Biochemist: The target is a bacterial SCP2 domain-containing protein, with this sequence: MIADIFASLDQHFQPQALQKPQSYYFSIDDQKKTVLLSPEGCRVEEGKTLENADCVCKTSAEFFLKVWNDCYQPSLSDFLTGRIKSNNPDMLKLFLRAFSK

The starting nanobody, numbered sequentially along its chain, is: QVQLQESGGGLVMTGGSLRLSCAVSGRTSDLYAMAWFRQAPGKEREFVSGMLGNFDSGYSADSVKDRFTISRDKTKNTVYLQMNSLKPEDTAVYYCAAAKDYYGGNLLKAEEYDYWGQGTQVTVSS

Predicted structure:
């Protein structure tokens, strides 16, 4: 389910949402994914392939699927309580927009 | 590297209002979250209200969410706590706190915060 989402990301990527390359690291329970977004495309790599991704996101599979499948927008309390963690919540918003979420 | 200075505490009657201020100085661009905590005698510090650096609104604990609102003025590097409909059980020392990155766990917990002010006393009398 998580793996299927990330395997198909390049098919839904909207490069017009970006002005420069951006790197993401997702830690979703036992799923670790590095995503490289640029105006030229979207690349997904298994595991942590960059030392310092621009945006790091840690959450549960349940919460990620709620955001991805049910159009739930993470709230301030979700970040404060740690249901979802990120060094850059604004870049997470941009990520979601780049995939129409 | 970051200094926090609270002000605005004092004595107020039940039902009254106060606005606490927290002046933030130093390397403020590195701060991820700001929060207010309070500590009554014999109790642990408890979360009151908090916000992330990229949000314009805050989150308040259930016990105060209808009465207390956190806000900030980015031009003055100041965070506020508006306290309305005050009750004697709100009597406490109020602390401003800041976390420098997202790294920690649950930001409702005081141990996740890196910088602390000295506190300002709020006393609510009947």
């Amino acid at each position: 389910m998580i793996a299927d989402i990330f395997a198909s990301l390049d098919q839904h990527f909207q490069p017009q949402a970006l002005q420069k390359p951006q790197s993401y690291y997702f830690s979703i329970d036992d799923q670790k994914k590095t995503v490289l977004l640029s105006p030229e495309g979207c690349r997904v790599e298994e595991g942590k392939t960059l030392e310092n991704a621009d945006c790091v996101c840690k959450t549960s599979a349940e919460f990620f699927l709620k955001v991805w499948n049910d159009c739930y927008q993470p709230s301030l309390s979700d970040f404060l309580t740690g249901r979802i963690k990120s060094n850059n919540p604004d870049m997470l918003k941009l990520f979601l927009r780049a995939f129409s979420k | 590297q970051v200094q926090l200075q609270e002000s605005g505490g004092g004595l107020v009657m039940t039902g009254g209002s106060l606005r606490l201020s927290c002046a933030v100085s130093g390397r403020t661009s590195d701060l991820y979250a700001m929060a207010w905590f309070r500590q009554a005698p014999g109790k642990e510090r408890e979360f009151v209200s908090g916000m992330l650096g990229n949000f314009d609104s805050g989150y308040s604990a259930d016990s105060v969410k209808d009465r207390f609102t956190i806000s900030r003025d980015k031009t003055k590097n100041t965070v506020y706590l508006q306290m309305n409909s005050l009750k004697p059980e709100d009597t406490a020392v109020y602390y401003c706190a800041a976390a420098k990155d997202y790294y920690g766990g649950n930001l409702l917990k005081a141990e996740e915060y890196d910088y602390w002010g000295q506190g300002t006393q709020v006393t609510v009398s009947s």

Structural biologist: Every structure and every effect on binding here is a computed prediction, not a measurement.

Biochemist: Is Y32W, in the nanobody's CDR1, a neutral change for binding?

Structural biologist: No, it's predicted to be detrimental. Y32 hydrogen-bonds to the backbone of target S86 and rests against target P89. Tryptophan is bulkier and lacks the hydroxyl, and with it the complex can't be modelled confidently. The starting design remains our template.

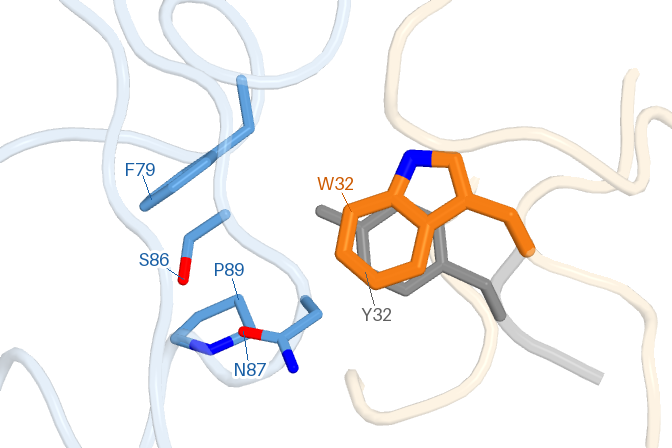
Y32W beside target F79, S86, N87 and P89, with the old side chain gray, the new one orange and target residues blue. These views use one predicted model apiece and draw its polar contacts as dashes; some don't hold up in repeat predictions, and the text doesn't count them.

Biochemist: Does binding rise after N106T, in CDR3?

Structural biologist: No, it's predicted to fall. N106 lies against T81 on a target helix, whereas the threonine variant has no reliable placement. Branching next to the backbone may suit this loop position poorly.

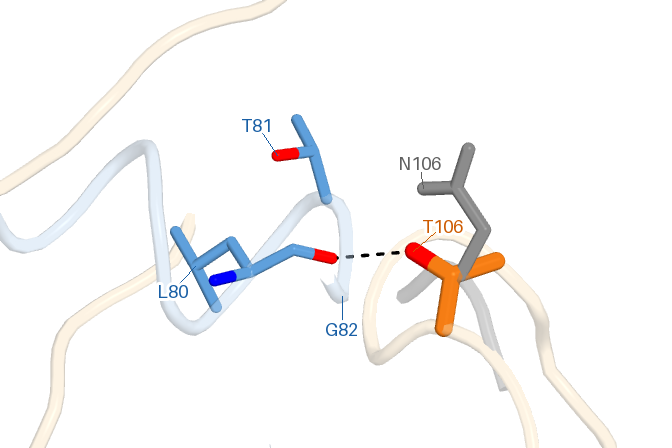
N106T with target L80, T81 and G82.

Biochemist: What effect does L52F, in CDR2, have on affinity?

Structural biologist: Predicted affinity decreases. L52 sits against the target's L76, F79 and L80, a hydrophobic patch on a helix. Phenylalanine is hydrophobic too, but the binding arrangement becomes uncertain, perhaps because a rigid ring can't fit where leucine does.

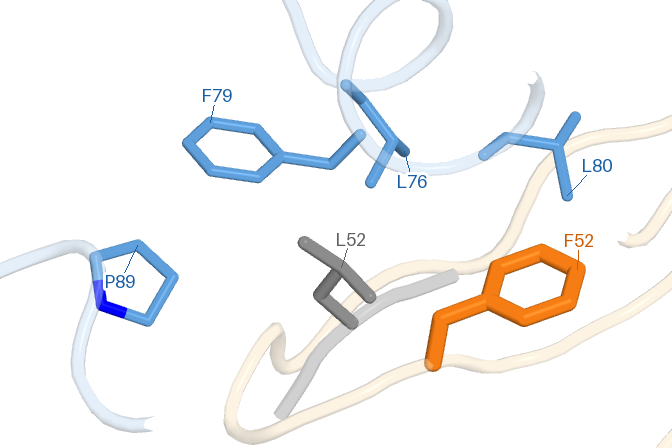
L52F with target L76, F79, L80 and P89.

Biochemist: Compare N54R, also in CDR2, with the template. Which binds more tightly?

Structural biologist: Neither; they look about equivalent in the prediction. N54 touches target P89 and D90 and hydrogen-bonds to D90. Arginine could in principle form a salt bridge with that aspartate, but it only grazes it. Losing the hydrogen bond seems to cost little, and the template stays.

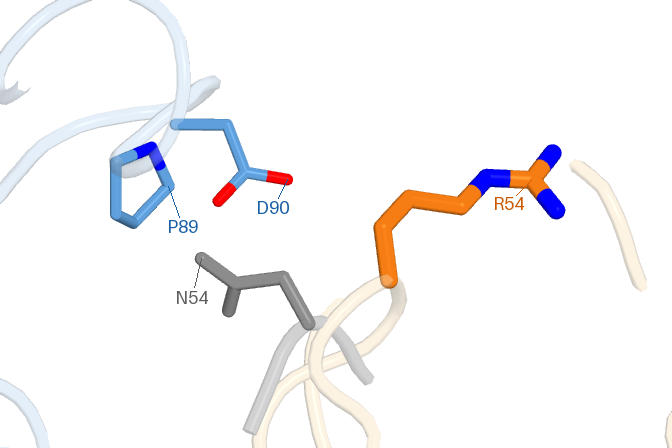
N54R with target P89 and D90.

Biochemist: Summarise the consequence of Y32P.

Structural biologist: Reduced predicted binding, with no trustworthy pose. Proline can't reproduce tyrosine's hydrogen bond to target S86 or offer an aromatic face to P89. It also constrains the backbone, which could reshape CDR1.

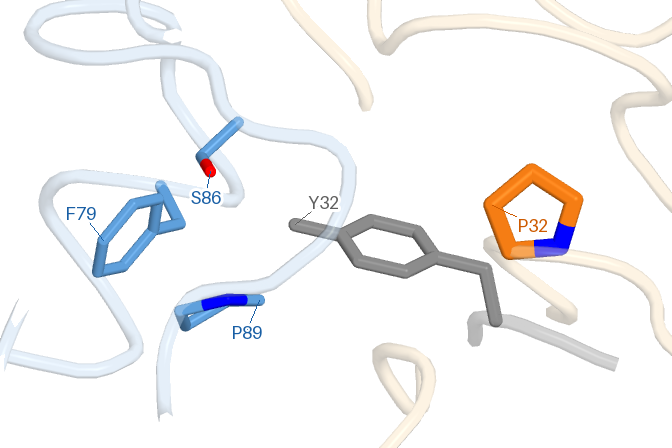
Y32P with target F79, S86 and P89.

Biochemist: How does Y32F change affinity?

Structural biologist: It probably lowers it, since the variant is predicted to do worse and its docking is uncertain. Phenylalanine keeps the ring and removes only the hydroxyl. All three replacements lack that group, so I infer that tyrosine's hydrogen bond to the target's S86 backbone matters.

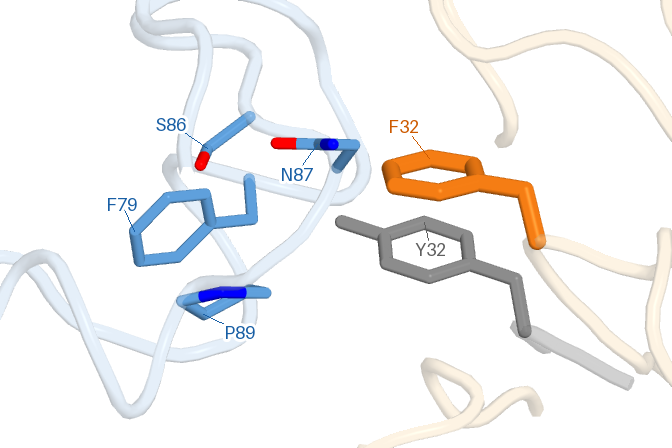
Y32F with target F79, S86, N87 and P89.

Biochemist: Is L52T neutral?

Structural biologist: No, it's computed to be detrimental, and the nanobody finds no convincing position. Threonine is shorter and more polar than leucine, so it probably covers target L76, F79 and L80 poorly. Taken with L52F, this suggests that the patch needs both hydrophobicity and the right shape.

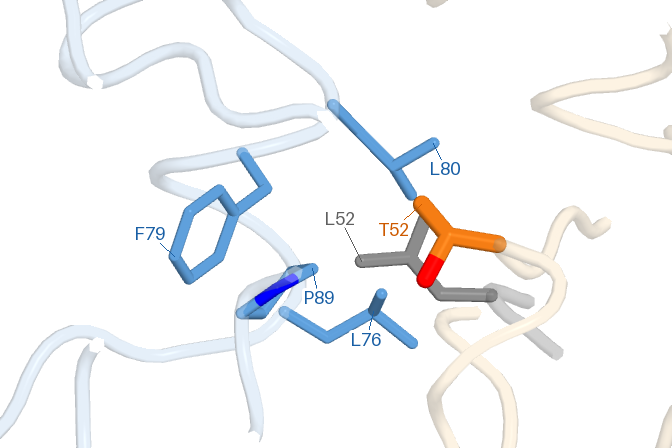
L52T with target L76, F79, L80 and P89.

Biochemist: Does binding go up with G104L, in CDR3?

Structural biologist: No, the prediction has it falling. G104 only brushes K85 in a target loop, yet leucine leaves the pose unresolved. So faint a contact doesn't explain the result; CDR3 may need a backbone shape that glycine adopts more easily.

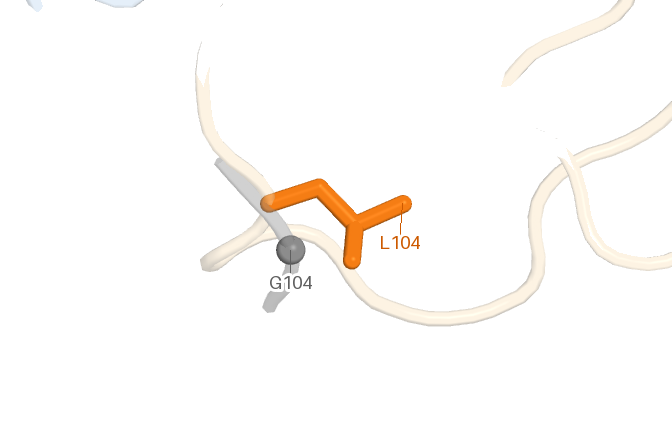
G104L, with no target residue close enough to be drawn.

Biochemist: Evaluate the effect of N54S on affinity.

Structural biologist: Predicted affinity increases. Serine keeps the contact with target P89 but gives up asparagine's packing and hydrogen bond with D90. The contacts alone don't explain the gain, though a small, neutral side chain may settle more easily here. This variant becomes the template.

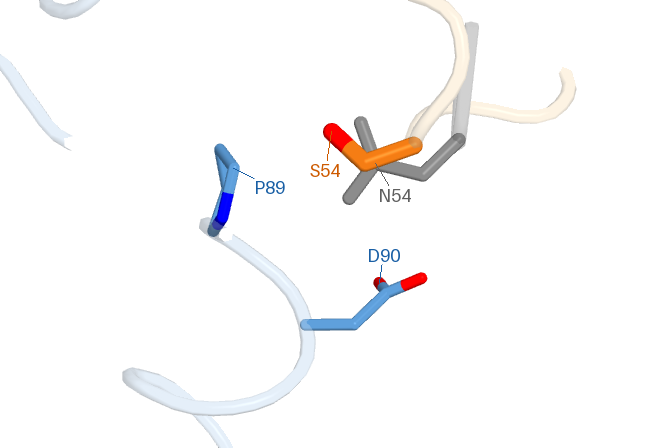
N54S with target P89 and D90.

Biochemist: Which binds more tightly, G104D or the new template?

Structural biologist: The template is predicted to. In it, the backbone of G104 hydrogen-bonds to target K85. An aspartate might be expected to attract that lysine, but no dependable complex emerges. Both a hydrophobic and an acidic replacement fare worse, which supports a need for glycine's conformational freedom.

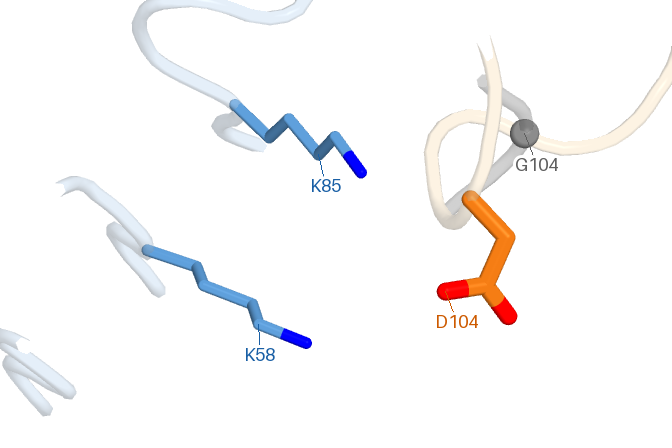
G104D with target K58 and K85.

Biochemist: What does F55Q, in CDR2, mean for binding?

Structural biologist: Weaker predicted binding. In the template, F55 lies against target S75, L76, F79 and K93, helping L52 cover the hydrophobic patch. With glutamine the interface can't be assigned confidently. A flexible, polar amide is presumably a poor substitute for a broad nonpolar ring.

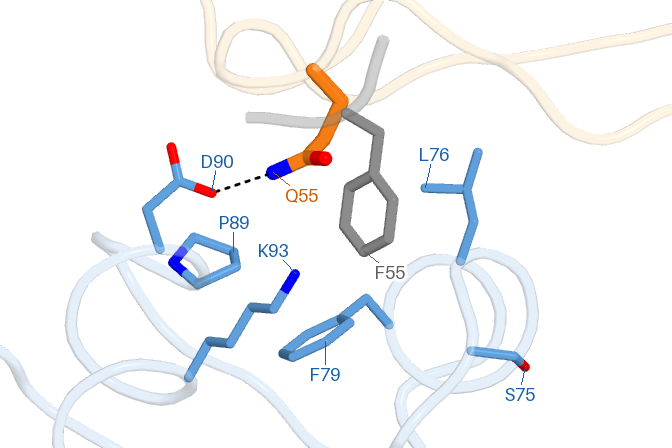
F55Q with nearby target residues including S75, L76, F79 and K93.

Biochemist: How does Y102K, in CDR3, alter affinity?

Structural biologist: It's predicted to lower it sharply, leaving no credible pose. Y102 spans V56 on a target strand and the target loop residues K85, S86 and N87. Lysine removes that flat packing surface and could put a positive charge near K85. Either might contribute, and this variant can't separate them.

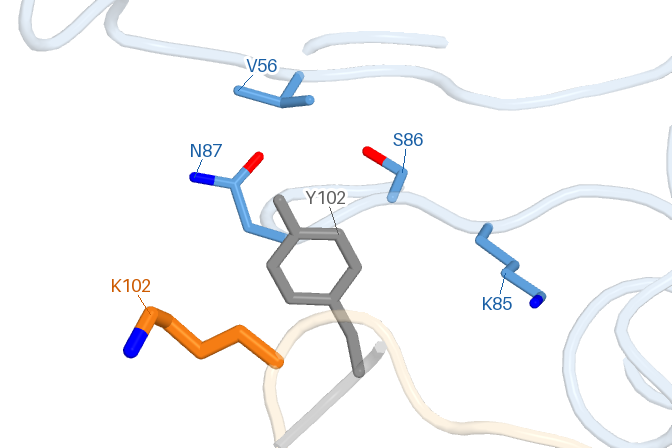
Y102K with target V56, K85, S86 and N87.

Biochemist: Is its neighbour's substitution, Y103G, neutral?

Structural biologist: No, it's predicted to be beneficial. Y103 scarcely reaches target K85, and glycine makes no steady contact of its own. The differences appear elsewhere: the binder's Y32 now meets target N87, and its G105 forms a backbone-to-backbone hydrogen bond with target G82. Meanwhile, Y102 loses target V56, and N106 loosens from target T81. Removing a little-used ring may let CDR3 settle more favorably. The template now carries N54S and Y103G.

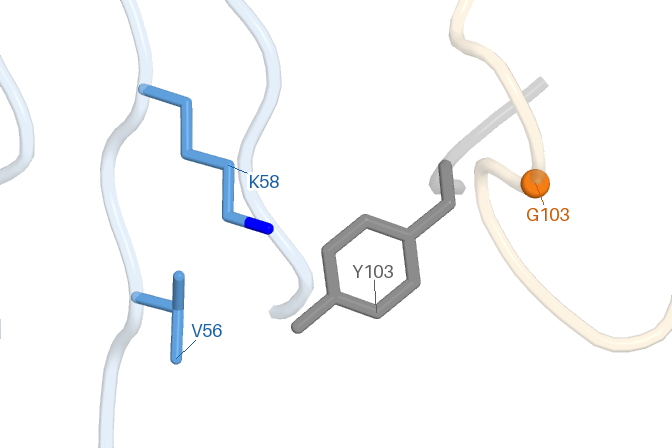
Y103G with target V56 and K58.

Biochemist: Does binding rise after S54D?

Structural biologist: No, predicted binding falls steeply. S54 touches target P89, while aspartate touches both P89 and D90, bringing two negative charges close together. Repulsion is the likely cause, and it would fit the tolerance of asparagine, arginine and serine here. An added contact needn't be a favorable one.

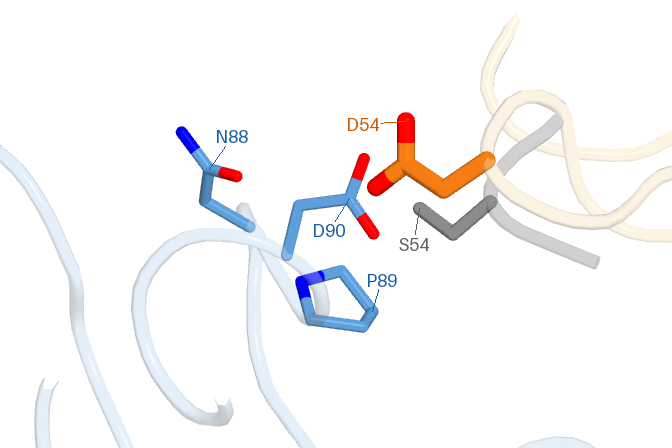
S54D with target N88, P89 and D90.

Biochemist: What is the effect of N106W on affinity?

Structural biologist: Computed affinity decreases. In this template, N106 only skims target L80 and T81. Tryptophan does pack against T81, so the contacts don't account for the drop. Its bulk may be awkward for the surrounding loop.

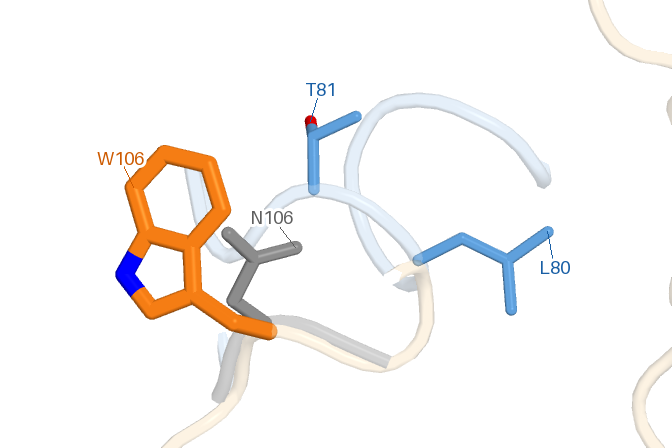
N106W with target L80 and T81.

Biochemist: Compare N106S with the template. Which is the tighter binder?

Structural biologist: The N106S variant, by prediction, so it becomes the template. Serine sits against target T81, which asparagine was hardly reaching. The backbones of the binder's G103 and G105 also gain hydrogen bonds to target K85, while G105 loses its bond to target G82. Tryptophan touches T81 too, so I suspect the benefit comes from a small, unbranched residue letting the loop lie against K85. That would also fit threonine's poorer showing, although that was on the starting template.

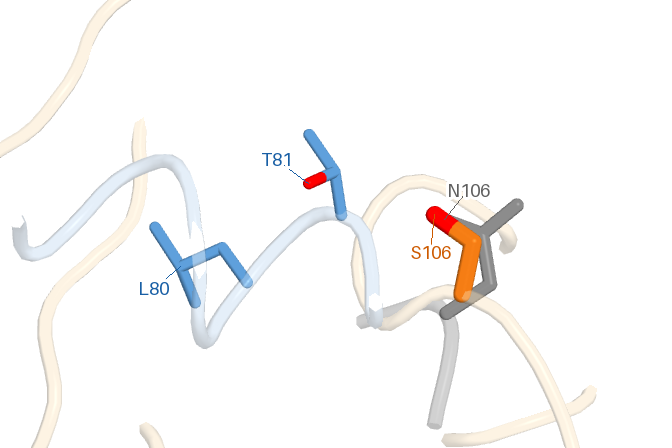
N106S with target L80 and T81.

Biochemist: Which design is best overall?

Structural biologist: The one combining N54S, Y103G and N106S. It has a confidently modelled interface and is predicted to bind far better than the starting nanobody.

Its sequence is: QVQLQESGGGLVMTGGSLRLSCAVSGRTSDLYAMAWFRQAPGKEREFVSGMLGSFDSGYSADSVKDRFTISRDKTKNTVYLQMNSLKPEDTAVYYCAAAKDYGGGSLLKAEEYDYWGQGTQVTVSS

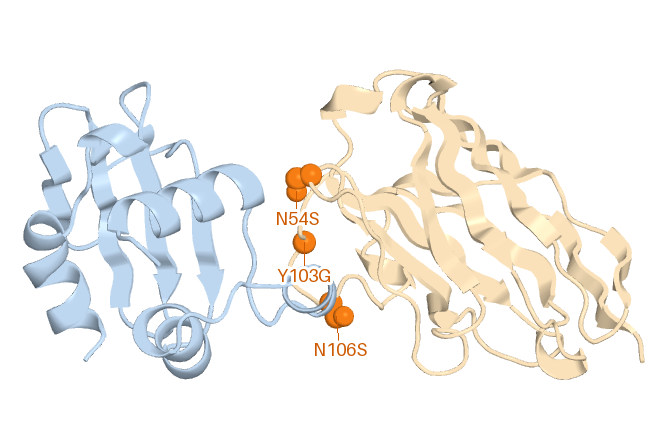
The whole final complex, with the target pale blue, the binder pale orange and the side chains that differ from the start shown as orange spheres.

Biochemist: What does this target want from a binder?

Structural biologist: The predictions favor hydrophobic cover for the target helix bearing L76, F79 and L80. On the binder, that means leucine at 52 and phenylalanine at 55. The binder's Y59 also lies on this helix, L107 packs against target L80 and shares a backbone hydrogen bond with it, and L108 meets target T81. Those three are never varied, so their preferences are untested.

Along the target's K85 to N87 loop, the predictions favor two binder tyrosines: Y32, apparently for its hydrogen bond to the S86 backbone, and Y102, probably for its broad ring. They also favor a compact, flexible stretch of CDR3, with glycines at 103 to 105 and serine at 106, so that the binder's backbone can hydrogen-bond to target K85. At binder position 54, near target P89 and D90, small and neutral serine does best.

The predictions argue against negative charge beside target D90, lysine at binder position 102, polar replacements at 52 or 55, and a ring at 52. They also disfavor losing the hydroxyl at 32, adding a side chain at 104, and placing bulky or branched residues at 106. Here, the predicted gains all come from making side chains smaller around the main aromatic and hydrophobic contacts, while keeping those residues in place.